# A nanobody against a YcfA family protein

The target is a YcfA family protein from Candidatus Bipolaricaulota, possibly a single domain of it, and the binder is a nanobody (VHH).

Target sequence: MLSKNLKKRLAKLKRNPKHVRFDQLDALLRAAGFTLRGVHGSHYYYKRGKKLITLVKPHGGRKFCAPQDVKDLVRYLEHEVNSHEEEL

Starting design: QVQLVESGGGSVQPGGSLRLSCVVSGYVSSVYGIGWFRQVPGKGLEWVSGIIRRSGNTYYADSVKGRFTISQDNAKNTVYLQMNSLKPEDTAMYYCAAQLRKTGEIKIYDYWGKGTQVTVSS

A model of the two together, with the target as the first chain:
């Protein structure tokens, strides 16, 4: 279940997907109940139940995650929130 | 919702071969792609191979290129992983997982199988 604070964080990232650091996405996934289950190269594998998300950590001097990755993750987590609330 | 069931694991000697199967059931039309993952005891999860259902495009981790081949039989809703020239380092629990949507560099797998054990030892 996503908290009210998590919903606010998602909305902020959706508006400004540039300049997002990996630590922000890591914290977002952990707040959403995901646990880091593996790392291979720059790829980080997060699980929650039967769900798996892979992230790519910026490398080669880059500081920010790809804006498309931020958008994809935000859209996914928003969908999880809406589906969960409909069951209530 | 989608269910995935892996099979075909077992014990083999180095240099041997195994063929894993991943049977997909339920709302199979929602599946964009299937990925194979493995977890070596005492280590983290690792992506192995993937296939896009509609295009048939295949992808492999460097560690398995040339040895493993992913394929599909859409009439049977089954994805296969042919594993040749097996090494002790390939010993792991192997899982298939379903991706429901196309994404950029991140991948999101909404459904995950229970796994099948592969053991490569003398």
């Amino acid at each position: 279940m996503l908290s009210k604070n998590l919903k606010k964080r998602l909305a902020k990232l959706k508006r400004n997907p540039k300049h997002v650091r990996f630590d922000q996405l890591d914290a977002l996934l952990r707040a959403a109940g995901f646990t880091l289950r593996g790392v291979h190269g720059s790829h980080y594998y997060y699980k929650r139940g039967k769900k798996l998300i892979t992230l790519v950590k910026p490398h080669g001097g880059r500081k920010f995650c790809a804006p498309q990755d931020v958008k994809d993750l935000v859209r996914y987590l928003e969908h999880e929130v809406n589906s969960h609330e409909e069951e209530l | 919702q989608v269910q995935l069931v892996e099979s075909g694991g077992g014990s083999v000697q180095p240099g041997g071969s195994l063929r894993l199967s991943c049977v997909v059931s339920g709302y199979v039309s929602s599946v964009y792609g299937i990925g194979w993952f493995r977890q070596v005891p005492g280590k983290g999860l690792e992506w192995v191979s993937g296939i896009i259902r509609r295009s048939g495009n295949t992808y492999y981790a460097d560690s398995v290129k040339g040895r493993f081949t992913i394929s599909q039989d859409n009439a049977k809703n089954t994805v296969y992983l042919q594993m040749n020239s097996l090494k002790p380092e390939d010993t792991a629990m192997y899982y298939c997982a379903a991706q429901l949507r196309k994404t950029g560099e991140i991948k999101i797998y909404d459904y995950w199988g229970k796994g099948t054990q592969v053991t490569v030892s003398s």

Numbering runs sequentially along each chain, without an antibody numbering scheme. All structures and outcomes here are computed, not measured, with changes in binding judged from how a model rates each predicted interface.

The starting design lays its CDR3 loop along a target strand: the binder's Lys107 and Tyr109 pair backbone to backbone with the target's Thr54 and Leu52. Binder Ile106 and Ile108 reach between that strand and a helix carrying the target's Asp69, Asp72, Leu73 and Tyr76. Framework residues Phe37, Leu45, Glu46, Trp47 and Trp112 rest against the target's sheet.

Each step makes one or more replacements in the working design, the best so far, and is compared with it.

## The CDR3 strand and its flanks

What does valine in place of the binder's Ile108 do? It is expected to reduce affinity sharply. Isoleucine packs against the target's Ile53 and Tyr76, whereas the valine variant cannot be placed with confidence. Valine is only one carbon smaller, which suggests that this nonpolar site needs a side chain with enough reach.

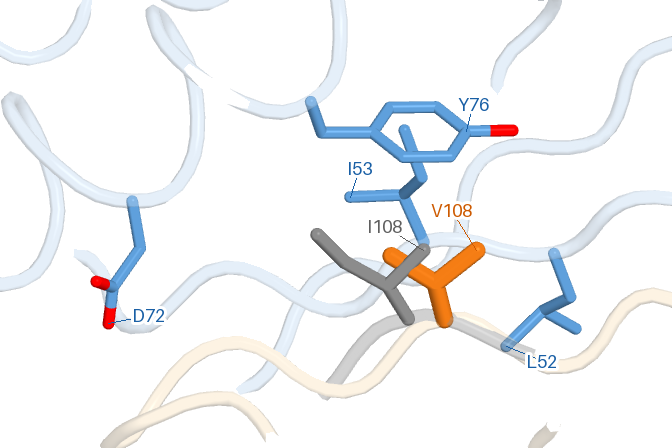
Valine in place of Ile108 near target Leu52, Ile53, Asp72 and Tyr76, with the old side chain gray, the new one orange and target residues blue, as in all close-ups. Dashes in these pictures mark polar contacts in a single prediction; a bond that most other predictions lack is treated as absent in the text.

How does aspartate in place of the binder's Tyr109 fare? It ranks far worse. Tyrosine both pairs with the backbone of target Leu52 and lies against its side chain; with aspartate, no reliable arrangement emerges. A short, charged group is probably poor cover for a leucine.

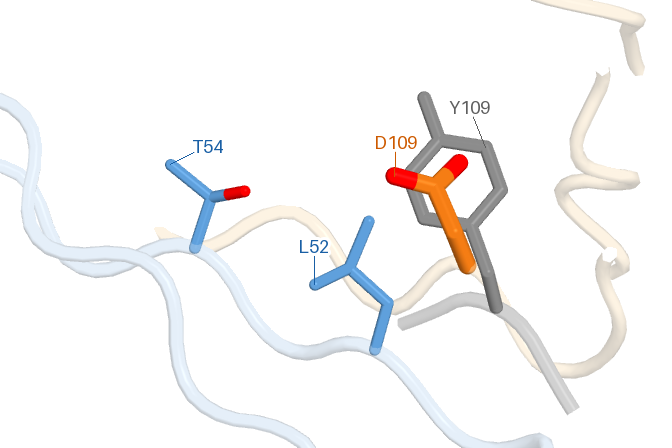
Aspartate in place of Tyr109, with target Leu52 and Thr54.

What about tyrosine in place of Lys107 together with tryptophan in place of Tyr109? The predicted effect is strongly negative. Both binder residues keep their strand pairing. Tyr107 packs on target Thr54 and Val56, while Trp109 still covers Leu52 and adds a hydrogen bond to Thr54. However, binder Thr103 and Gly104 let go of target Asp72, and Ile106 loses its bond to Asp69. The bulkier pair may gain on the strand at the helix's expense, though neither replacement can be blamed individually.

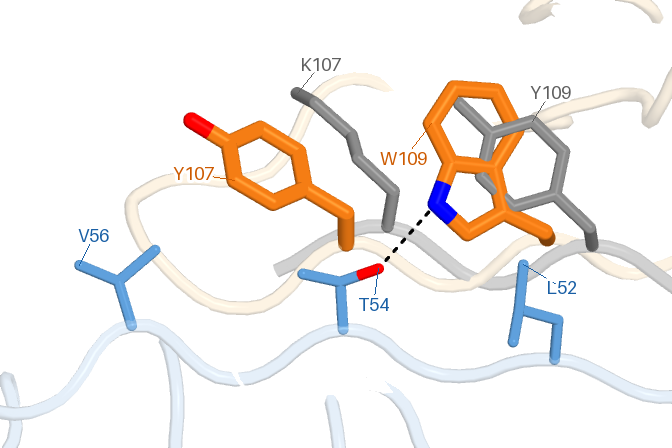
Tyrosine in place of Lys107 and tryptophan in place of Tyr109, with target Leu52, Thr54 and Val56.

What follows from leucine in place of Ile106 with valine in place of Ile108? The pair is predicted to impair binding severely. Binder Ile106 ordinarily touches the target's Leu55, Asp69, Asp72 and Leu73, but this variant's position is too uncertain to assign contacts. Val108 does comparable damage alone, so the step says little about leucine.

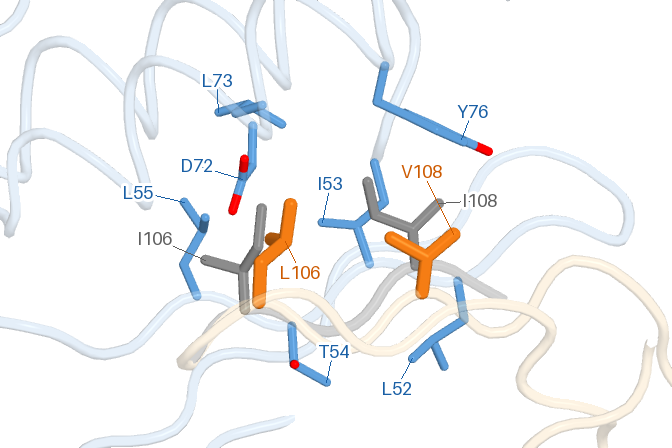
Leucine in place of Ile106 and valine in place of Ile108, with target Ile53, Leu55, Asp72, Leu73 and Tyr76.

How do valine in place of Tyr109 and asparagine in place of Asp110 compare? Together they rank much worse, and the model settles on no dependable complex. Binder Asp110 forms a salt bridge with target Lys51 and a hydrogen bond with Tyr76, although it sits near the like-charged Glu80. Asparagine would remove that repulsion but also the salt bridge, and valine offers target Leu52 less surface. Either loss could matter.

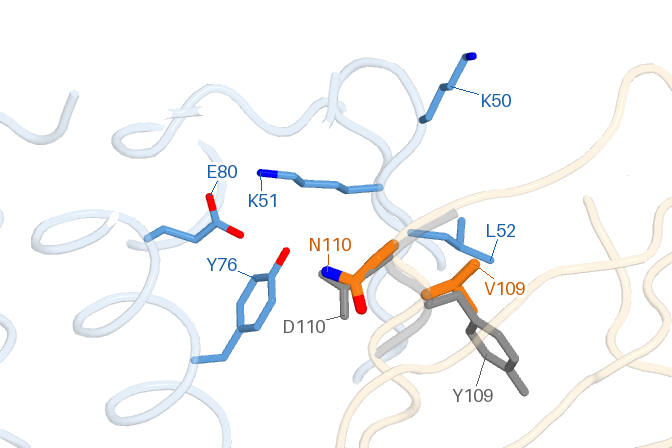
Valine in place of Tyr109 and asparagine in place of Asp110, with target Lys51, Leu52, Tyr76 and Glu80.

What happens with lysine in place of the binder's Ile106? Affinity is expected to fall steeply, and the binding mode becomes uncertain. The target's Asp69 and Asp72 might seem to invite a positive charge, but isoleucine also touches Leu55 and Leu73. A charge may be hard to accommodate in such partly nonpolar surroundings.

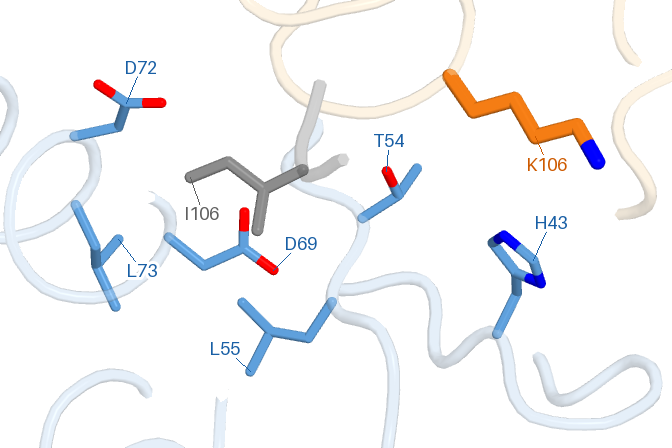
Lysine in place of Ile106, laid onto the earlier design's pose, with target Leu55, Asp69, Asp72 and Leu73.

And arginine in place of the binder's Tyr109? This ranks far below the working design. Tyrosine's packing on target Leu52 gives way to a complex the model cannot resolve. Since both positive and negative side chains fare badly here, the likelier problem is the loss of the ring, whatever the sign of the charge.

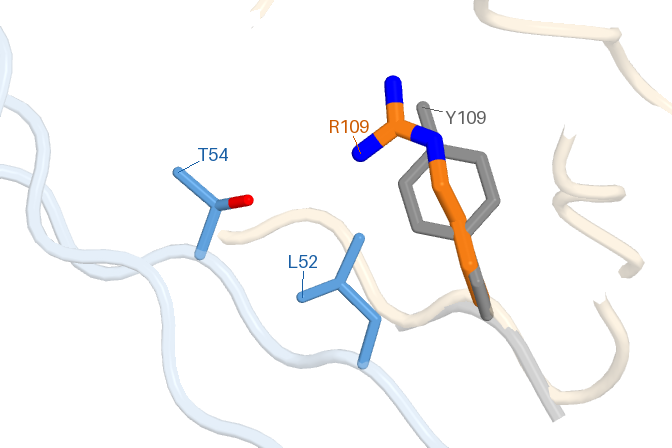
Arginine in place of Tyr109, with target Leu52 and Thr54.

What comes of valine in place of Ile108 with tryptophan in place of Asp110? The predicted effect is again heavily negative, leaving no trustworthy pose. Tryptophan cannot reproduce the salt bridge to target Lys51, and valine shortens the side chain facing Ile53 and Tyr76. Because Val108 alone is so damaging, tryptophan's share is unknown.

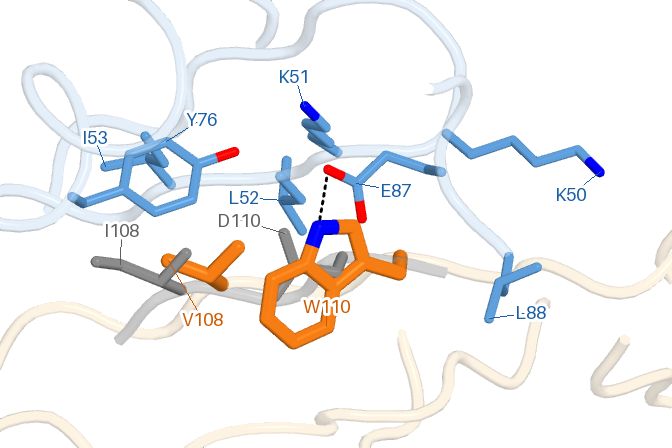
Valine in place of Ile108 and tryptophan in place of Asp110, with target Lys51, Leu52, Ile53 and Tyr76.

What of proline in place of Arg101 alongside glutamine in place of Tyr109? They are predicted to impair binding greatly, and the nanobody finds no convincing seat. Binder Arg101 only grazes target Tyr76, but proline could reshape the loop. Glutamine, meanwhile, removes the ring from target Leu52. The two effects cannot be separated.

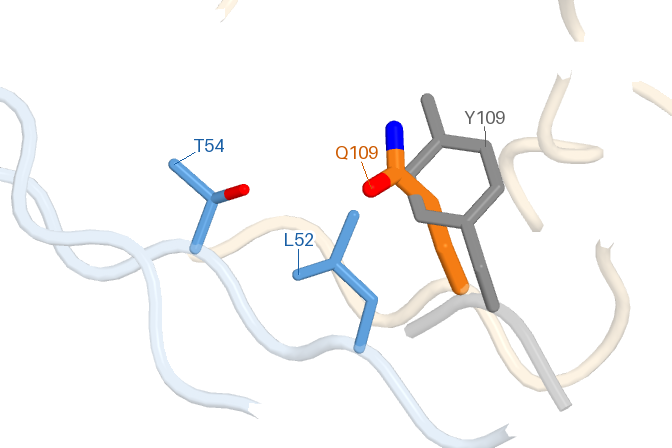
Glutamine in place of Tyr109, with target Leu52 and Thr54.

## The CDR3 turn beside the helix

What does leucine in place of the binder's Gly104 change? It is expected to reduce affinity. The backbone hydrogen bond at this position moves from target Asp72 to Asp69. Binder Ile106 also comes off Asp72, while Lys107 gains packing on Thr54. Glycine permits backbone angles that other residues resist, so a side chain may strain the turn.

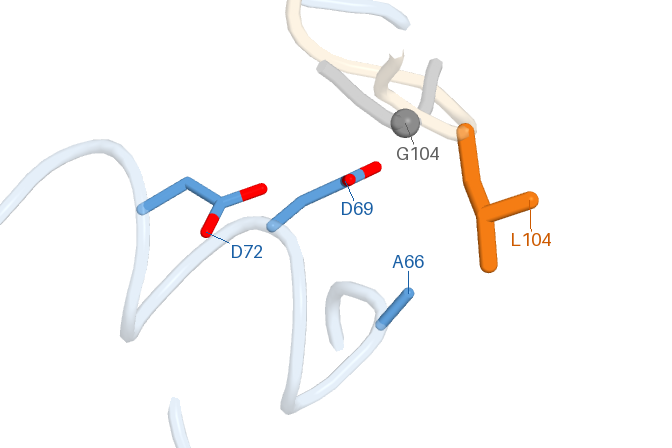
Leucine in place of Gly104, with target Ala66, Asp69 and Asp72.

How does isoleucine in place of the binder's Thr103 fare? It ranks much worse. Threonine rests on target Asp72, whereas the isoleucine variant has no well-defined placement. Both side chains branch close to the backbone, so the added bulk or the missing hydroxyl probably suits this charged surface poorly.

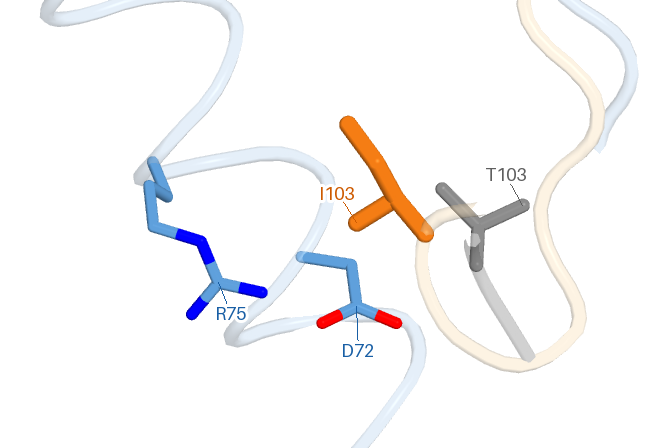
Isoleucine in place of Thr103, with target Asp72 and Arg75.

## Between the target's strand and helix

What happens with methionine in place of Ile108 and serine in place of Tyr111? The pair is predicted to improve binding, and both replacements enter the working design. Binder Met108 keeps the packing on target Ile53 and Tyr76 and extends it to Asp72 and Leu73. Position 111 only brushes target Lys50, before and after.

Elsewhere, binder Trp47 gains a hydrogen bond to target Tyr45, Gly104 loses its bond to Asp72, and Ile106 gives up its bond to Asp69 and its packing on Asp72. Methionine's long, flexible side chain plausibly fills the groove better, but this step does not isolate it from serine.

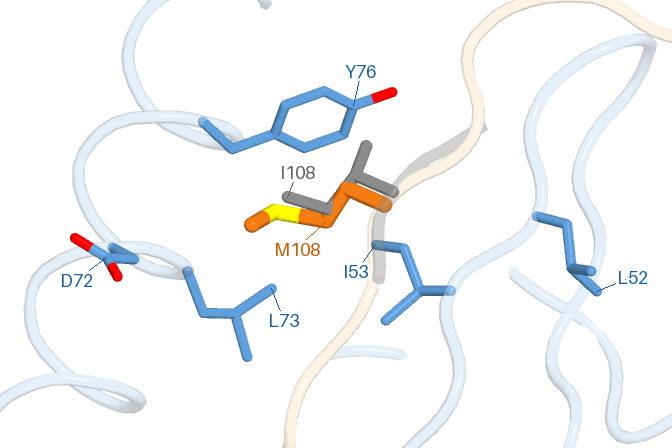
Methionine in place of Ile108, with target Ile53, Asp72, Leu73 and Tyr76.

What does lysine in place of the binder's Glu105 do? The predicted effect is strongly negative. In the current working design, glutamate forms a salt bridge with target Arg62, despite lying near the acidic Asp69. Lysine keeps the packing on Val56 and the backbone bond to Asp69, but brings a like charge to Arg62. Binder Ile106 also parts from target Leu73, Met108 from Ile53, and Trp47 loses its new bond. Repulsion from Arg62 may unsettle the loop.

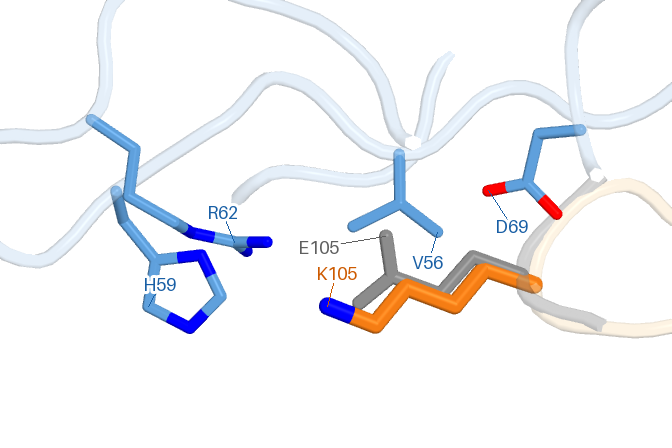
Lysine in place of Glu105, with target Val56, His59, Arg62 and Asp69.

And asparagine in place of the binder's Gly104? It ranks far worse. Glycine's backbone now bonds to target Asp69, whereas asparagine merely skims Ala66 and Asp69; binder Trp47's bond to target Tyr45 also disappears. With both a polar and a nonpolar side chain setting the design back, the turn seems to favor having none.

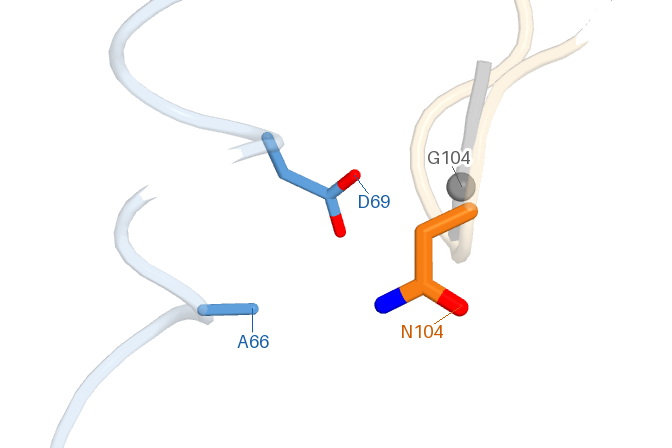
Asparagine in place of Gly104, with target Ala66 and Asp69.

What about lysine in place of Glu105 combined with valine in place of Met108? Affinity is expected to drop sharply, and no credible pose remains. The binder loses both the acid that pairs with target Arg62 and the long side chain spanning Ile53, Asp72, Leu73 and Tyr76. Lys105 and Val108 have each ranked poorly alone, so both probably contribute.

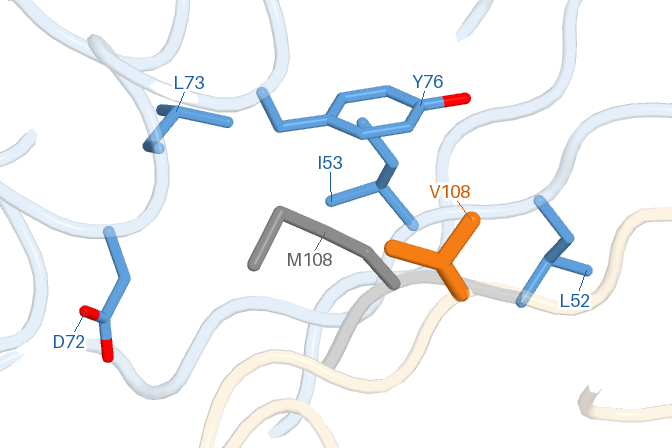
Valine in place of Met108, with target Ile53, Asp72, Leu73 and Tyr76.

What does leucine in place of the binder's Ile106 do now, beside Met108? It is expected to enhance affinity and joins the working design. Isoleucine packs on target Leu55, Asp69 and Leu73, yet leucine makes no lasting contact with the target. Instead, binder Lys107 gains a salt bridge to Asp69 and packing on Thr54, and Arg101 settles against His79. Binder Glu105 loses its hold on Val56 and Asp69, and Trp47 its bond to Tyr45.

Leucine's own contacts do not explain the gain; it may let the loop rearrange. Its earlier pairing with Val108 shows how one replacement can obscure the value of another.

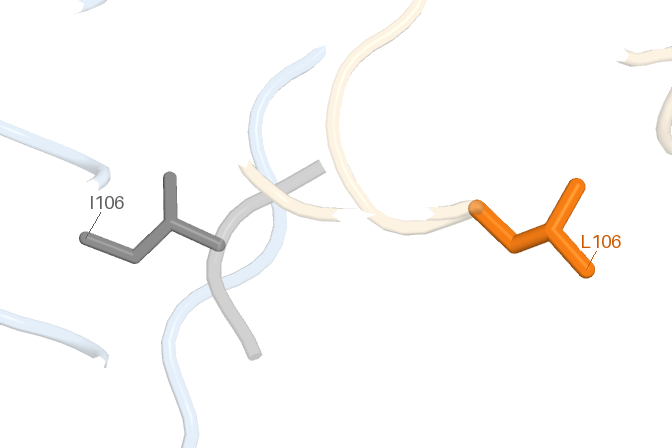
Leucine in place of Ile106, with the old binder laid onto the new pose and no target residue close enough to be drawn.

## What the target asks of a binder

The best design carries Leu106, Met108 and Ser111. It ranks far better than the start, and its interface is predicted with confidence.

Final design: QVQLVESGGGSVQPGGSLRLSCVVSGYVSSVYGIGWFRQVPGKGLEWVSGIIRRSGNTYYADSVKGRFTISQDNAKNTVYLQMNSLKPEDTAMYYCAAQLRKTGELKMYDSWGKGTQVTVSS

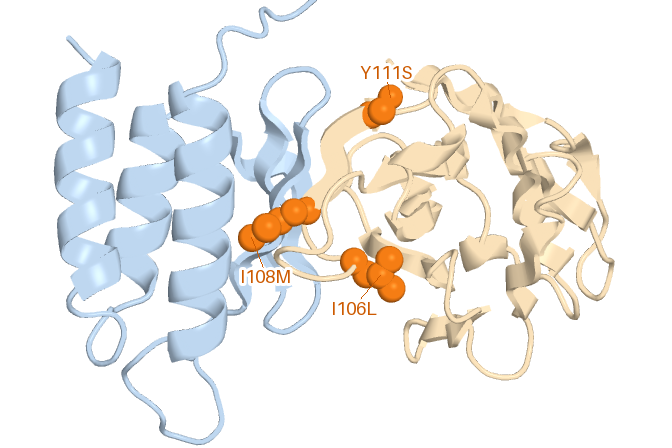
The whole final complex, with the target pale blue, the binder pale orange and the side chains that differ from the start as orange spheres.

The predictions favor a CDR3 that pairs with the target's strand at Leu52 and Thr54 and fills the adjoining groove. At binder position 108, that means a long nonpolar side chain reaching target Ile53, Leu73 and Tyr76. At 109, they favor tyrosine over target Leu52, where the framework's Phe37 and Trp112 also pack.

Around this core, the best design matches charges, with binder Lys107 to target Asp69 and Asp110 to Lys51, though neither position is varied alone. In the turn, the predictions favor threonine at 103, glycine at 104, glutamate over lysine at 105, and leucine at 106 when Met108 and Ser111 are present.

They disfavor valine at 108, charged residues at 109, lysine at 105 or 106, isoleucine at 103, a side chain at 104, and the combination of Tyr107 with Trp109.